The target is a Crp/Fnr family transcriptional regulator from Pseudomonadota, possibly a single domain of the protein.

Target sequence: MDFLRYTPTPFLGFLTDDQVARLKKAGHRRTLNDGQFIHSRGDTDPGISIIESGAAKAGIYGTDGEFILTSFLGPGHSFGEFTVFTQIPLSHDVSAVGPTSVIRIPSRTFLELGEAQPAYLSALMRATLMRSHILLEMLHAVRILPLVPRVAKFLLILTPPPPAKPRLRFKQTDLAATIGLSRASMNRALGKLEDLGFIERNYNFIEVLRLHEMHQWLQAEVGDY

Starting minibinder sequence: MVSEQDYRESLKNLKEKAKRFNDTKERKYLREHVERKKEKYSTIVKNFSEYEKEFDEILELLK

All the structures and binding outcomes here come from computation, and none from measurement.

## Step 1: S10N

Changing the binder's S10 to asparagine is predicted to be deleterious relative to the starting design, our initial reference. S10, on helix 1, lies against target G42 and hydrogen-bonds to its backbone. Glycine lets a partner come very close to the main chain, and the longer asparagine may be unable to reproduce serine's short-range bond. The variant cannot be placed reliably on the target, so that remains an inference. The reference stays as it is.

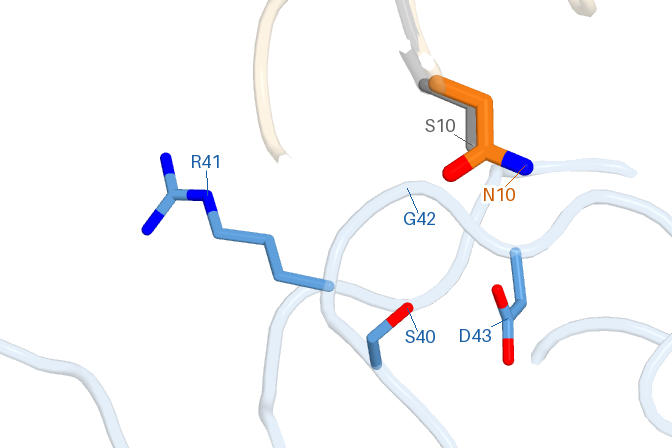
S10N beside target S40, R41, G42 and D43, with the old side chain in gray, the new one in orange and the target's residues in blue. Each close-up shows one of several predicted models, with close polar atoms joined by dashes; the description keeps to bonds found in a majority of the models.

## Step 2: K17E and E26N

Together, K17E and E26N are predicted to be strongly deleterious. In the reference, K17 on helix 1 rests against target Y61 and forms a salt bridge with target D93, while E26 on helix 2 pairs with target K171. Glutamate at 17 would put like charges together, and asparagine at 26 has no charge to offer the lysine. No dependable binding mode emerges, and we cannot divide the blame between the changes. Both are dropped.

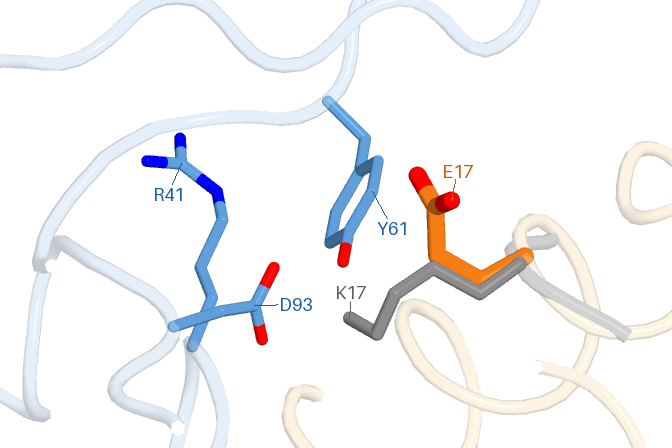
K17E overlaid on the reference pose, with target R41, Y61 and D93.

## Step 3: L14F and F21W

The prediction for L14F with F21W is also strongly deleterious. The binder's L14, on helix 1, only grazes target S40, whereas F21, in the loop between the helices, sits against the target's aromatic F37 and Y61. Both replacements add bulk. Tryptophan might overfill the space by those rings, or phenylalanine at 14 might disturb the binder's own packing, but the variant's position is too uncertain to tell. We keep neither.

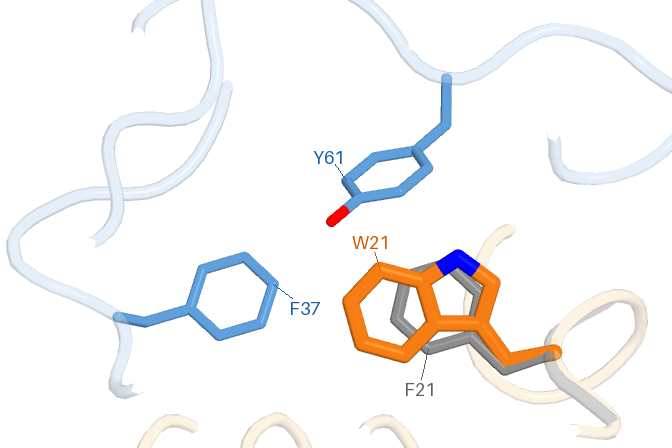
F21W superposed on the reference pose, next to target F37 and Y61.

## Step 4: E26L

On its own, E26L is predicted to be highly deleterious. Leucine cannot make the glutamate's salt bridge to target K171, and the model no longer settles on an arrangement for the complex. Both variants that remove this carboxylate have fared badly, and this one isolates the position, which suggests that the charge pair helps hold the binder in place. E26 stays.

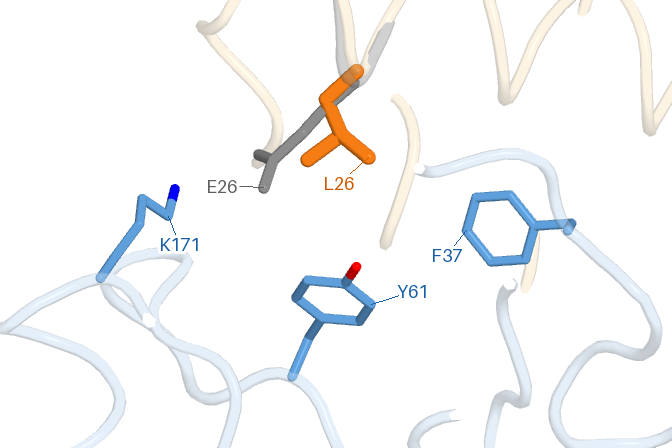
E26L shown on the reference pose, with target F37, Y61 and K171.

## Step 5: N13F

N13F is predicted to be strongly beneficial. The asparagine, on helix 1, touches target R41, and the phenylalanine covers both R41 and the neighboring G42. A flat ring suits such a surface, since it can lie along an arginine side chain and over the exposed backbone of a glycine.

Elsewhere, binder K25 gains a salt bridge to target D34, and binder S10 loses its hydrogen bond to the G42 backbone. The improvement may therefore reflect a small resettling of the binder as well as the ring's own contacts. This design becomes the reference.

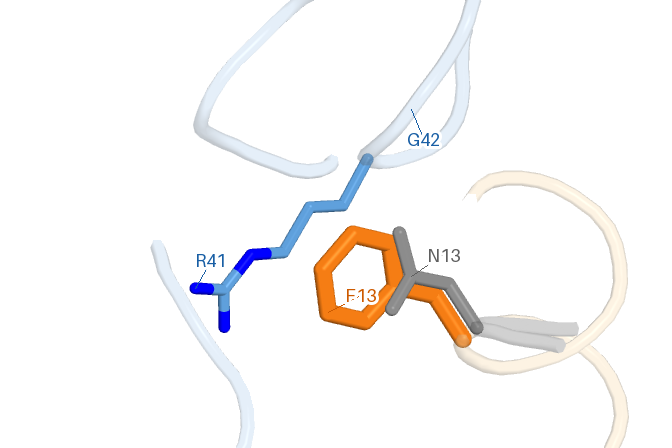
N13F alongside target R41 and G42.

## Step 6: E32P and H33R

Combining E32P with H33R is predicted to be severely deleterious. Both positions are on helix 2, where E32 hydrogen-bonds to target Q36, and H33 nestles against target F37, H39 and S40, with a hydrogen bond to the serine. Proline gives up the glutamate's bond and tends to break a helix, while arginine replaces a compact ring with a long, charged chain. Either could explain why the complex can no longer be modelled with confidence. The pair is discarded.

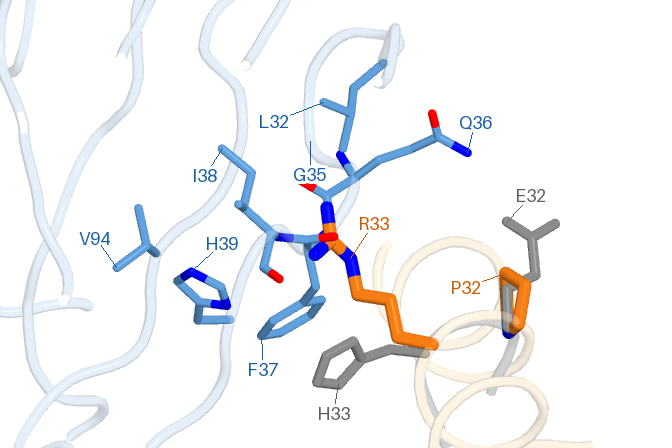
E32P and H33R laid over the reference pose, near target Q36, F37, I38 and H39.

## Step 7: V2H and E32V

A strongly deleterious effect is predicted for V2H together with E32V. V2, in the binder's N-terminal loop, leans on target T44, and histidine is larger and more polar. Valine at 32 cannot hydrogen-bond to target Q36 through its side chain, and its branched shape is less comfortable in a helix. The variant has no well-defined placement, and either change could be responsible. The reference is unchanged.

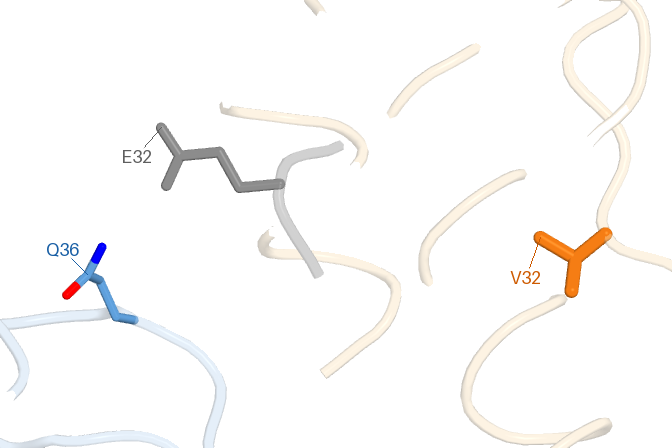
E32V placed on the reference pose, opposite target Q36.

## Step 8: Y7D

Y7D is predicted to be deleterious. The tyrosine, on helix 1, makes only glancing contact with target T44, and the aspartate forms a hydrogen bond to it. However, the salt bridge between binder K25 and target D34 disappears. Perhaps removing the large ring alters how the helices sit, at a cost that the new bond cannot cover. A local gain has to be weighed against the rest of the interface, and Y7 is retained.

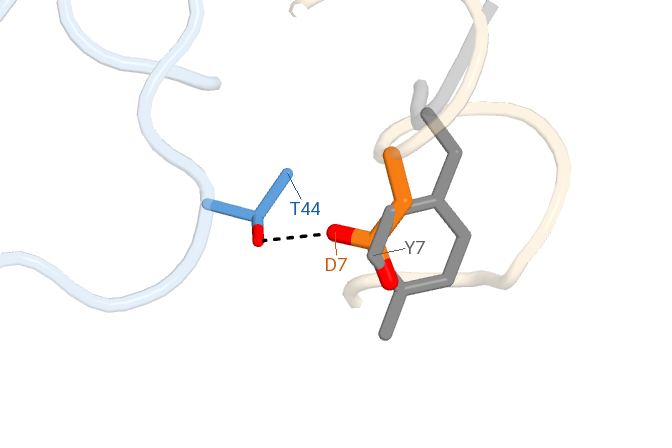
Y7D next to target T44.

## Step 9: K17Y

Replacing K17 with tyrosine is predicted to be very deleterious. The lysine's hydrocarbon stem lies against target F37 and Y61, and its charged tip reaches target D93. An aromatic residue might seem a reasonable neighbor for those rings, but tyrosine is wider, stiffer and uncharged. The model finds no convincing way to seat the variant, plausibly because of both crowding and the missing salt bridge. We keep the lysine.

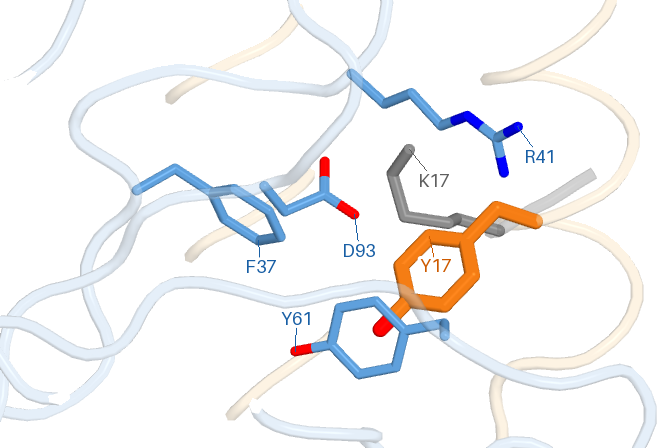
K17Y overlaid on the reference pose, among target F37, R41, Y61 and D93.

## Step 10: E32N

E32N, made alone, is predicted to be strongly deleterious, and it leaves the binder's placement unresolved. Asparagine can form hydrogen bonds, but it is shorter than glutamate and may not reach target Q36. It also lacks the charge and favors helices less. Proline and valine at 32 came with other changes, so this is the clearest evidence that the position matters, and that polarity alone is insufficient. E32 remains.

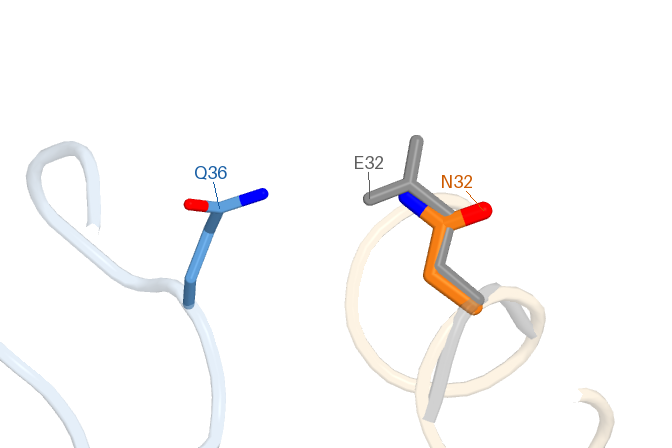
E32N superposed on the reference pose, with target Q36.

## Step 11: R20E

The charge reversal R20E comes out as strongly deleterious in the prediction. R20, on helix 1, rests against target T63 and has no salt bridge to the target. Glutamate may be too short to keep that contact, or may upset the binder's own charge balance. With no trustworthy structure for the variant, the contacts do not explain so large an effect. The change is not kept.

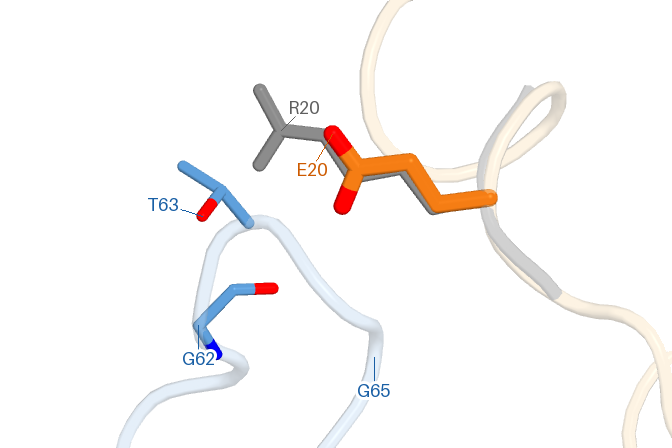
R20E shown on the reference pose, near target G62, T63 and G65.

## Step 12: Y29N

Y29N is predicted to be beneficial. In the reference, the tyrosine on helix 2 lies across target G35 and Q36. Asparagine keeps those contacts and adds a hydrogen bond to the backbone of G35. A small amide is well suited to the exposed main chain of a loop, and the new bond probably more than repays the loss of the ring. The reference now carries N13F and Y29N.

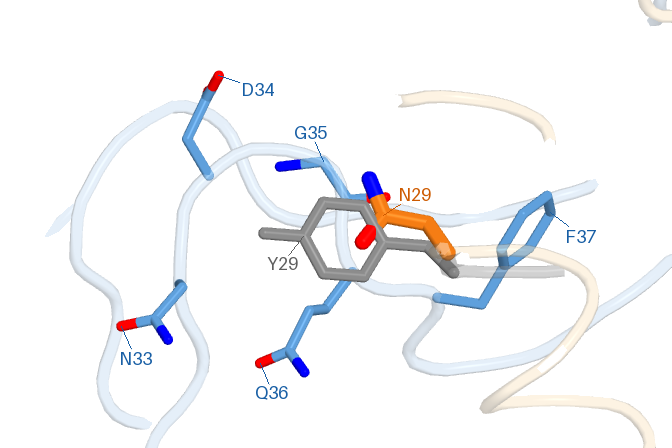
Y29N against the target segment N33, D34, G35, Q36 and F37.

## Step 13: S10N and Y41W

Made together, S10N and Y41W are predicted to be beneficial. Binder position 10 touches target G42 as either serine or asparagine, and binder position 41, on helix 2, has no persistent contact with the target as either tyrosine or tryptophan. The contacts therefore offer no explanation.

S10N was unfavorable in step 1, but serine then had a hydrogen bond to lose. That bond has been absent since N13F, so the change may now cost less. Tryptophan might help the binder's own packing, but neither change has been tried alone in this background, and neither can take the credit. Both enter the reference.

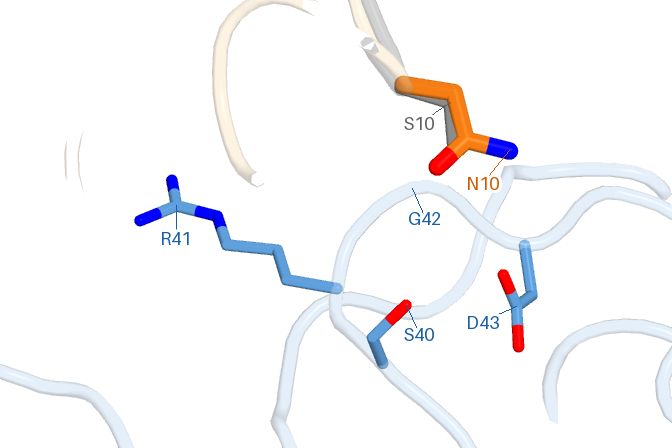
S10N beside target S40, R41, G42 and D43.

## Step 14: K17V

For K17V, the predicted effect is deleterious. Valine still touches target Y61, but it loses the lysine's contact with target F37 and the salt bridge to target D93. Binder R20 picks up a hydrogen bond to the backbone of target Y61 and a contact with target G62, apparently without making up the difference. Glutamate, tyrosine and valine at 17 have all appeared in poorer designs, consistent with a need for both length and positive charge. K17 stays.

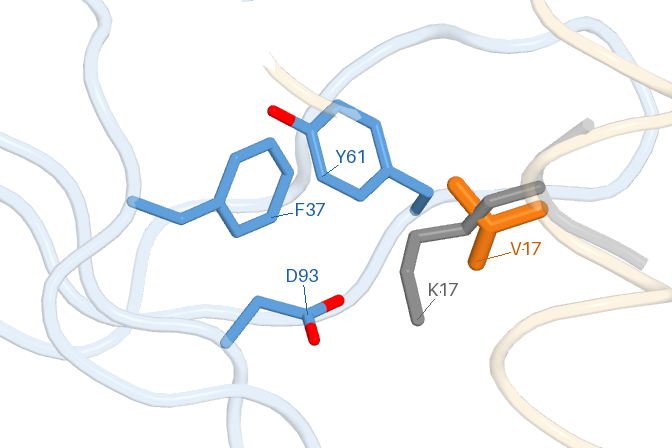
K17V with target F37, Y61 and D93.

## Step 15: R36I

R36I is predicted to be neutral. The binder's R36, on helix 2, lies against the target's R30, bringing positive charges close together. Isoleucine removes that repulsion but hardly reaches the target arginine, so the relief and the lost contact may cancel. The reference keeps R36.

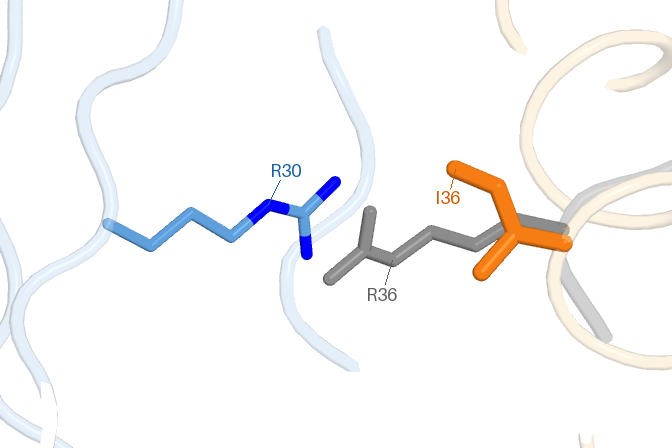
Binder R36I facing target R30.

## Step 16: N47G

The prediction for N47G is neutral as well. The position is in a binder loop, and neither asparagine nor glycine makes lasting contact with the target. Any extra flexibility seems to matter little here, and the change is not carried forward.

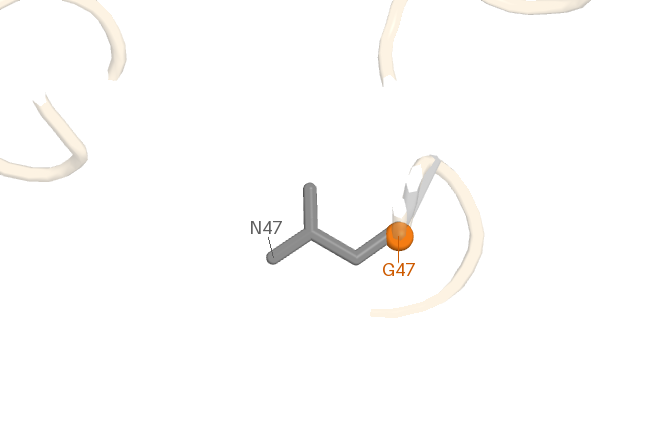
N47G, with no target residue close enough to be drawn.

## The resulting design

The best design is the reference from step 13, carrying S10N, N13F, Y29N and Y41W. It is predicted to be a large improvement on the start, and its interface is modelled with confidence.

Final sequence: MVSEQDYRENLKFLKEKAKRFNDTKERKNLREHVERKKEKWSTIVKNFSEYEKEFDEILELLK

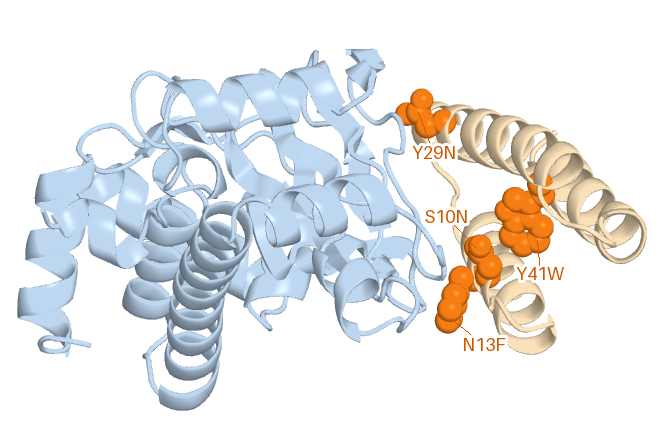
The whole final complex, with the target in pale blue, the binder in pale orange and the side chains that differ from the start as orange spheres.

## What this target wants from a binder

The predictions favor a binder that covers the target's stretch from D34 to T44 and reaches across to Y61, T63, D93 and K171. The clearest gains come from matching the target's loops: an aromatic ring at binder position 13 over R41 and G42, and a small amide at binder position 29 bonding to the G35 backbone.

They also favor keeping the long, charged side chains: binder K17 for target D93, E26 for target K171, E32 for target Q36, and R20 beside target T63. Binder F21, L30 and H33 gather around target F37, and binder K25 and K37 pair with target D34 and D43. These look worth preserving, although none was changed alone. Binder N10 and W41 are supported only as a pair, while positions 36 and 47 tolerate the replacements tried.

The things to avoid are neutralizing or reversing the charges at 17, 20, 26 and 32, and trading Y7 for a local hydrogen bond. Extra bulk near target F37 and Y61, and proline within helix 2, also look risky, though that evidence is mixed with other effects.